User: A valine on one of this target's helices meets both the first and the third helix of a 65-residue minibinder. The target is an RNA polymerase alpha subunit C-terminal domain-containing protein from Pasteurellaceae.

Target sequence: MRKIIQIAYGGSGIFNCMTNDTEQNSGLFGLCNDGTLWKLINFNLTNRKGPEWVKVVDIPQDDFLGIKEDQYSQLKYVSIGELELTVRAYNALRNAGKSDLYQLIQTNEAVFSSIHNLGKVSQIEVLVSLFDFLIKSYSLIEIKNMPIFKGNLGRKILENKEEK

Starting binder: QLRFDLDDERYRRAVRRATEELEALPDDADEDTFEEVFSDLIAKYPDKGEAIRAYKRIFINVYFS

Computed backbone of the complex, before any changes:
Amino acid sequence: MRKIIQIAYGGSGIFNCMTNDTEQNSGLFGLCNDGTLWKLINFNLTNRKGPEWVKVVDIPQDDFLGIKEDQYSQLKYVSIGELELTVRAYNALRNAGKSDLYQLIQTNEAVFSSIHNLGKVSQIEVLVSLFDFLIKSYSLIEIKNMPIFKGNLGRKILENKEEK
Amino acid sequence: QLRFDLDDERYRRAVRRATEELEALPDDADEDTFEEVFSDLIAKYPDKGEAIRAYKRIFINVYFS
């Protein structure tokens, strides 16, 4: 349940001689236990709508801090080293800019098949090792939806893993 | 849990060993040549034989399909 844990009030008034009014940039803010910030609007006596809380937009996030989390976002913190690949495969992936599992699963077939020094033998190693790691935490449906497993080689790996 | 951890570790090592040997083969090597590599690995590492056979099945089916 969302609860306000801190409140703040801030305001300024600037007289606008063109309109003969004071322009206000003020509000009552509530910081919640879930980290969201809300502003109370329509609380003055001249407003017939009545007060309401409106969520303040989140501050911008970069990729390191996560701007939007999806169901695979935890993989951003899992190094490709966790797959325990051969040195050749590990180096090929790192040189192609794939350093974590989130980056790796987002790699489509055209990009994956063209990684320098990553031949078909190594591509099979990578896909099998990746699947064996992912199945510990993800369902087969979730894995099938990953771009790297939608390619020709990825689908074949999945078909063989589904068989006993 | 012990059985799972042991089987996973043996499987991981089998995949790496096979990859190292198979990468040395020419791109046009036939299926019999690949099968010889797996047979030699099983003979060399009998304690990993079951894991090597499991990976061989997947690899051959995928590589030559």

Advisor: That valine is Val121. All structures and binding effects here come from computation, not measurement. Residues numbered up to 65 are the binder's, and the higher numbers we discuss are the target's. Each mutant is built on and compared with the incumbent, the best design so far.

User: Take R16H with Y63E. In helix 1, Arg16 forms a salt bridge and backbone hydrogen bond with target Glu84 and lies against Leu85 and Thr86. In helix 3, Tyr63 contacts Lys120 and Ile124. Is affinity gained or lost?

Advisor: A large loss is predicted. His16 keeps the hydrogen bond and Thr86 but loses the salt bridge and Leu85. Glu63 pairs with Lys120 but leaves Ile124. The new charge pair probably cannot repay those losses, though either change could dominate.

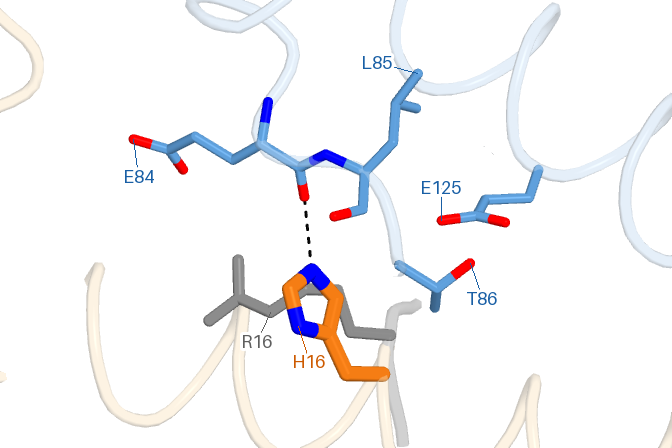
R16H near target Glu84, Leu85 and Thr86, with the old side chain gray, the new one orange and target residues blue. Only one of the repeated predictions is pictured each time, with dashes for its possible hydrogen bonds; only those that persist from model to model count as bonds in the text.

User: In helix 1, Thr19 rests on target Thr86 and Glu125, and Leu22 on Val121. Is T19I with L22G worse?

Advisor: Yes, it is predicted to be worse. Ile19 keeps both partners, while Gly22 hardly reaches Val121, which binder Phe34 now contacts. Glycine removes nonpolar surface and tends to destabilize helices, making it the likelier culprit.

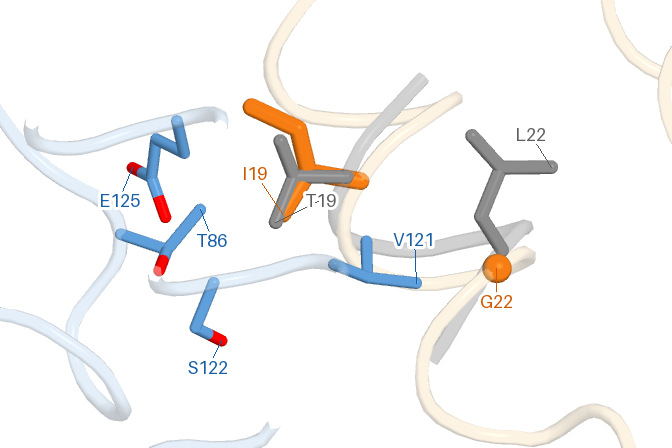
T19I and L22G beside target Thr86, Val121 and Glu125.

User: Ile58, in helix 3, leans on target Asn160 and Lys161. Will I58A engage the target more strongly?

Advisor: No, less strongly in the model. Ala58 only grazes those residues and Val128. A methyl group seems too small to fill the space, and a new salt bridge from binder Asp7 to Lys136 does not compensate.

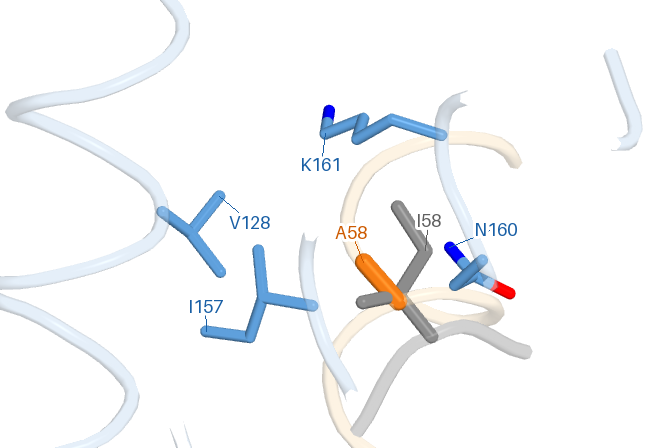
I58A among target Val128, Asn160 and Lys161.

User: Is T19Y with R57Q a stronger binder? Thr19 contacts target Thr86 and Glu125, while Arg57 in helix 3 brushes Asn160, Glu163 and Lys164.

Advisor: No, it is predicted to be much weaker. Tyr19 keeps Glu125 but loses Thr86, Gln57 has no lasting contact, and binder Glu9 approaches the like-charged Glu84. The ring may be too bulky here, though losing arginine's charge could also matter.

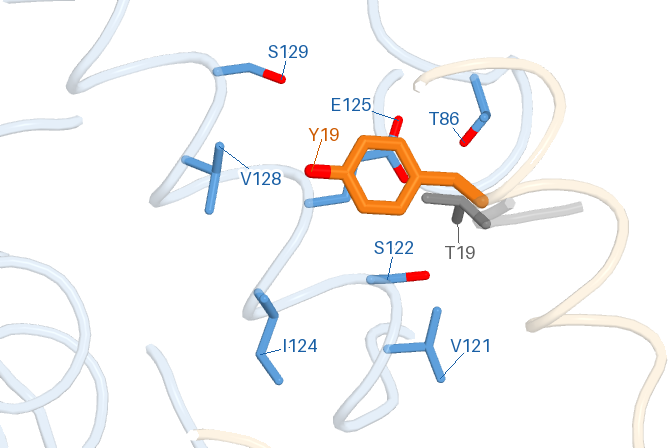
T19Y with target Thr86, Val121 and Glu125.

User: Glu20, in helix 1, only skims target Thr86. Does E20D gain or lose affinity?

Advisor: Neither, by the prediction. Asp20 skims Thr86 too, and Glu9 again nears Glu84. Shortening a peripheral side chain while keeping its charge apparently matters little.

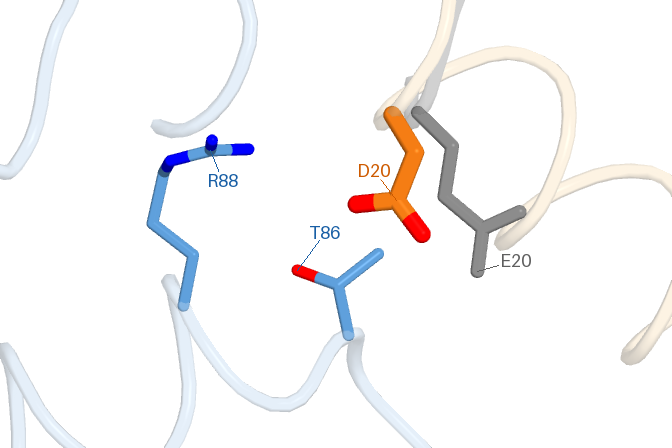
E20D near target Thr86 and Arg88.

User: Phe59, in helix 3, sits on target Val121 and Ile124. Is F59Y worse?

Advisor: Yes, far worse in the prediction. Tyr59 touches the same residues, so the contacts do not explain it. Possibly the added hydroxyl is buried in nonpolar surroundings without a hydrogen-bond partner.

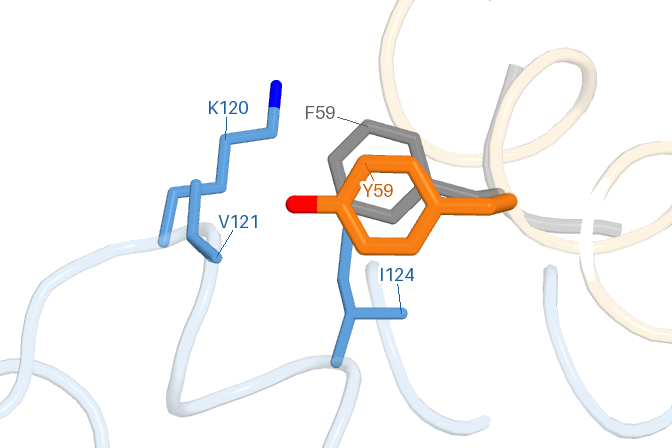
F59Y against target Lys120, Val121 and Ile124.

User: In helix 3, Tyr55 covers target Val128, and Ile58 meets Asn160 and Lys161. Will Y55V with I58L bind more tightly?

Advisor: No, about as tightly in the model. Val55 falls out of contact, and binder Asn61 loses its hydrogen bond to Asn160. However, Leu58 reaches Val128 and Asn160, perhaps taking over part of the tyrosine's job.

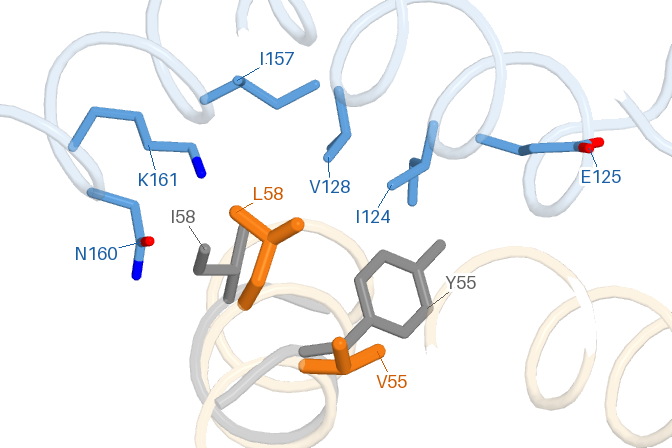
Y55V and I58L around target Val128, Asn160 and Lys161.

User: Tyr11, in helix 1, grazes target Val128, Asp132 and Lys161. Val62, in helix 3, nestles among Ile124, Leu153, Lys156 and Ile157. Is Y11A with V62A stronger?

Advisor: No, weaker binding is expected. Ala11 has no steady partner, and Ala62 retains only Ile124. Underfilling that largely hydrophobic pocket is a plausible cause, although Tyr11 may contribute.

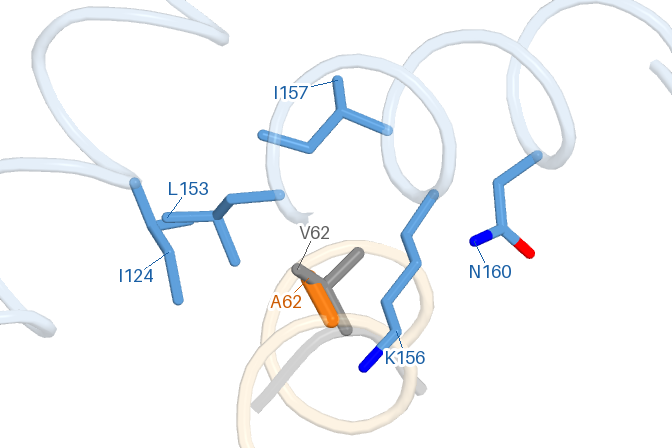
V62A among target Ile124, Leu153, Lys156 and Ile157.

User: Glu23, in helix 1, contacts target Arg88 and Val121 and hydrogen-bonds to Ser122. Does E23N gain or lose affinity?

Advisor: It gains predicted affinity, and E23N joins the incumbent. Asn23 keeps the same contacts, so they offer no explanation. A neutral amide may be cheaper to shield from water beside Val121 than a carboxylate.

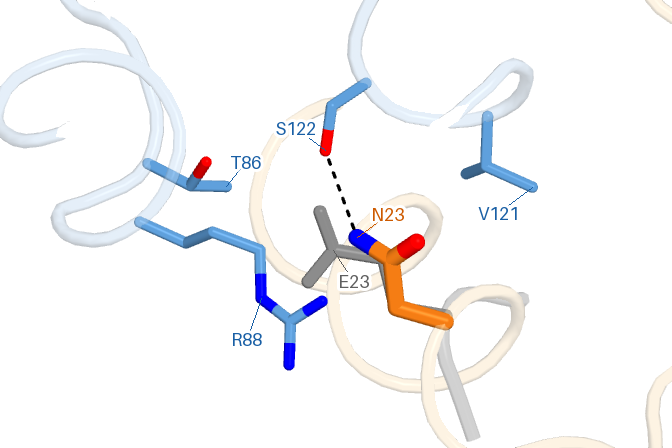
E23N beside target Arg88, Val121 and Ser122.

User: Arg3, in the opening loop, brushes target Lys136, and Leu22 rests on Val121. Is R3Q with L22I worse?

Advisor: Yes, it is computed to be worse. Gln3 loses touch with the target. Ile22 still meets Val121, but binder Tyr63 no longer does. Isoleucine's branching near the backbone may disturb this cluster, though R3Q could share the blame.

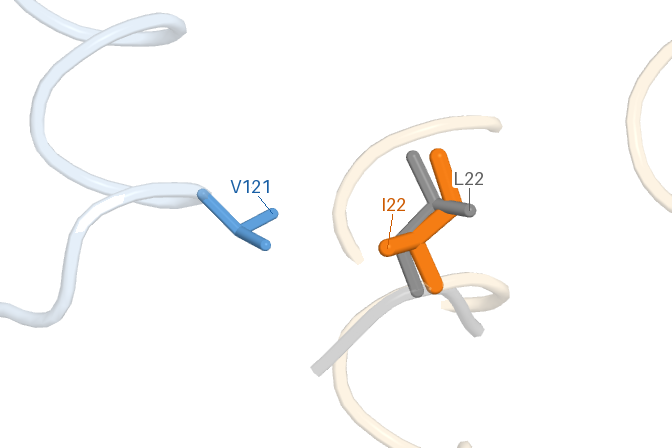
L22I against target Val121.

User: Leu6, in the opening loop, has no stable target contact, and Glu20 skims Thr86. Will L6V with E20D engage more strongly?

Advisor: Yes, more strongly in the model, and both changes are carried forward. Val6 settles against target Asp132, while Asp20 still skims Thr86. Binder Arg12 gains hydrogen bonds to Ser129 and the Leu83 backbone. Since E20D alone was neutral earlier, L6V is the likelier source, perhaps by letting the loop and helix 1 seat better.

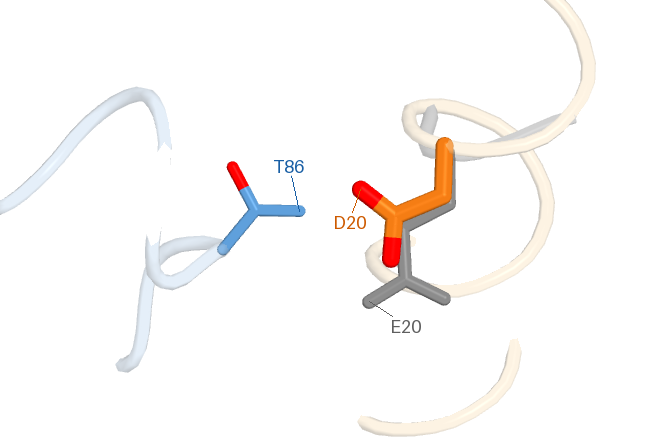
E20D next to target Thr86.

User: Val15, in helix 1, lightly touches target Glu125, and Val62 fills its pocket by Ile124. Is V15R with V62A stronger?

Advisor: No, it is predicted to be weaker. Arg15 bonds to Ser129 and forms a salt bridge with Asp132, but Arg12 loses its bonds to Leu83 and Ser129 and pairs with Glu84. Ala62 again keeps only Ile124. Either disruption could be responsible.

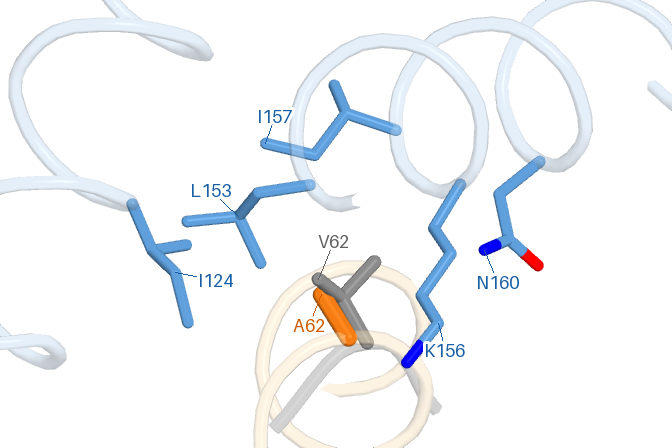
V62A with target Ile124, Leu153, Lys156 and Ile157.

User: Ser65, at the binder's tail, touches and hydrogen-bonds to target Lys156. Does S65N gain or lose affinity?

Advisor: Neither is predicted. Asn65 bonds to Lys156 through its backbone, which may be why the side chain matters little.

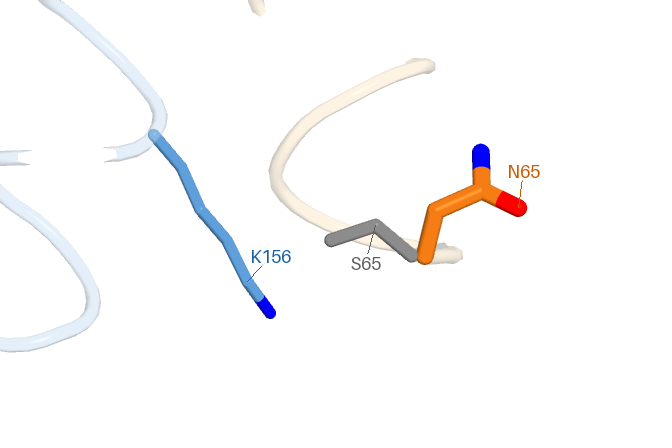
S65N beside target Lys156.

User: Arg12, in helix 1, hydrogen-bonds to target Ser129 and the backbones of Leu83 and Glu84. Is R12A worse?

Advisor: Yes, the model makes it worse. Ala12 merely grazes Glu84. The Val6 contact with Asp132 disappears, as do the salt bridges from Asp7 to Lys136 and Arg16 to Glu84. Arginine's reach and hydrogen-bond donors seem to anchor this whole region.

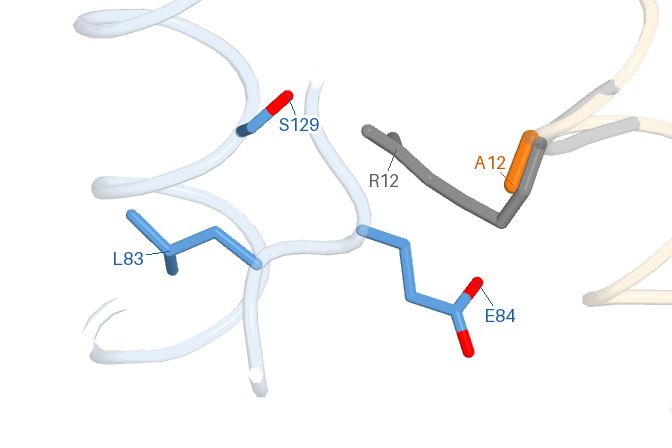
R12A near target Leu83, Glu84 and Ser129.

User: Gln1, at the binder's free end, brushes target Lys164. Will Q1S engage more strongly?

Advisor: No, predicted binding is about the same. Ser1 brushes Lys161 instead, as might be expected of a mobile terminus.

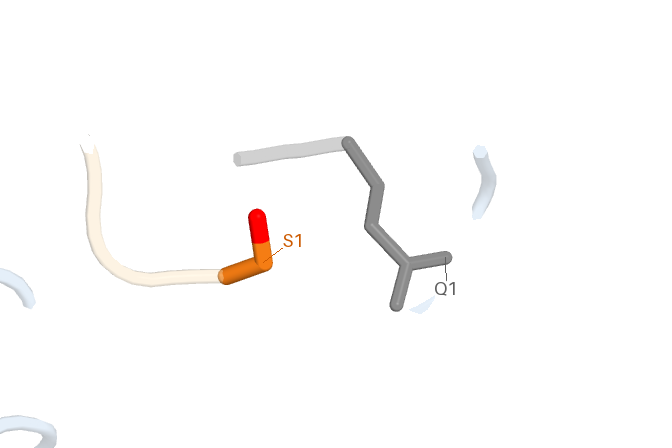
Q1S with the old binder overlaid on the new pose and no target residue close enough to draw.

User: Is V15R with S65N stronger? Val15 grazes target Glu125, and Ser65 bonds to Lys156.

Advisor: No, it is modelled as weaker. Asn65 scarcely reaches Lys156. Arg15 engages Ser129, Asp132 and the Leu83 backbone, while Arg12 loses Leu83 and Ser129. S65N alone was neutral, which points to V15R. The two arginines probably compete for the same partners.

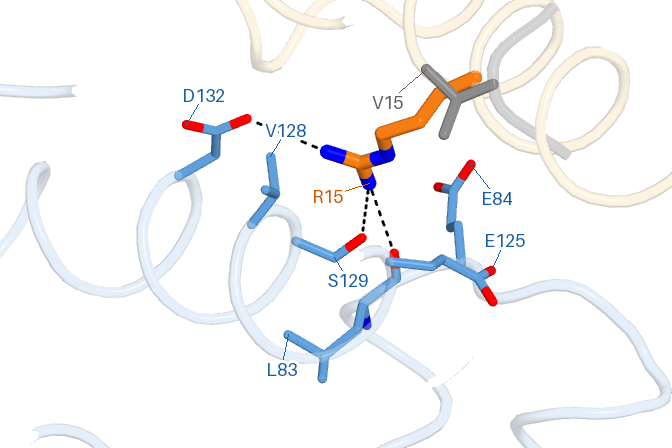
V15R among target Leu83, Ser129 and Asp132.

User: Gln1 has only its glancing contact with target Lys164. Does Q1F gain or lose affinity?

Advisor: Neither, in the prediction. Phe1 lies against Ile135, Leu140, Lys161 and Glu162, with no clear benefit. Pinning down a flexible end may cost what the packing earns.

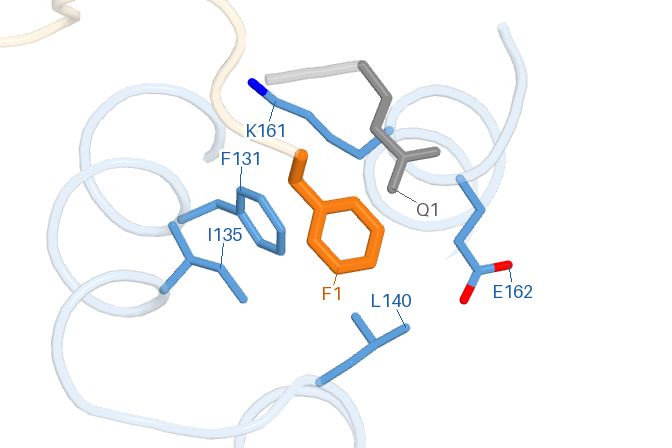
Q1F near target Ile135, Leu140, Lys161 and Glu162, with the old binder overlaid on the new pose.

User: Asp40, in helix 2, has no regular target contact. Is D40R worse?

Advisor: No, it is predicted to be equivalent. Arg40 also stays clear of the target, so the charge reversal is probably too remote to matter.

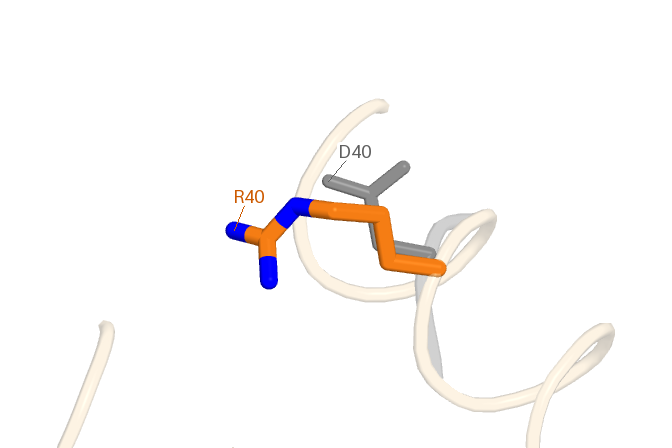
D40R, with no target residue near enough to draw.

User: Val15 skims target Glu125, and Lys48, in a loop, has no steady partner on the target. Will V15R with K48L engage more strongly?

Advisor: No, less strongly in the model. Leu48 remains out of contact. Arg15 again bonds to Ser129 and Asp132, but Arg12 loses its bond to Leu83, Val6 leaves Asp132, and Asp7 leaves Lys136. Arg15 likely disrupts more than it adds, though K48L is not tested separately.

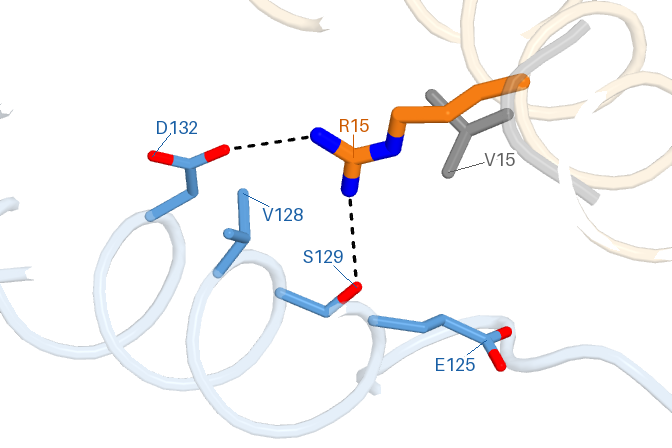
V15R with target Glu125, Ser129 and Asp132.

User: Which design is best overall?

Advisor: The one carrying L6V, E20D and E23N. It is predicted to bind far better than the start, with a confidently modelled interface.

Final binder: QLRFDVDDERYRRAVRRATDELNALPDDADEDTFEEVFSDLIAKYPDKGEAIRAYKRIFINVYFS

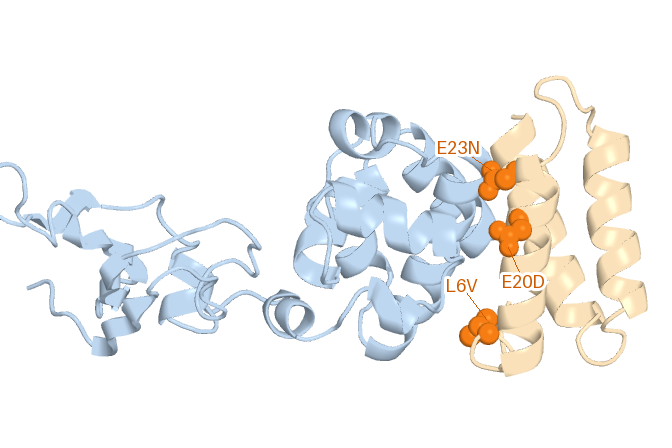
The final complex, with the target pale blue, the binder pale orange and the changed side chains as orange spheres.

User: What does this target want from a binder?

Advisor: The predictions favor a close-fitting nonpolar center. Binder Leu22, Phe59 and Tyr63 gather around target Val121 and Ile124, Val62 fills the pocket by Leu153 and Ile157, and position 58 suits a sizeable aliphatic side chain.

Around that center they favor specific polar partners: Arg12 and Arg16 for the target's Leu83 to Thr86 stretch, a compact Thr19 by Glu125, and neutral Asn23 by Ser122. Val6 beside Asp132 also appears useful. Positions 1, 20, 40 and 65 tolerate the changes tried.

They argue against tyrosine at 59 and alanine at 12 or 58. Less certainly, because these changes come in pairs, they disfavor shrinking 22 or 62, isoleucine at 22, a ring at 19, histidine at 16, glutamate at 63, and an arginine at 15 that crowds Arg12.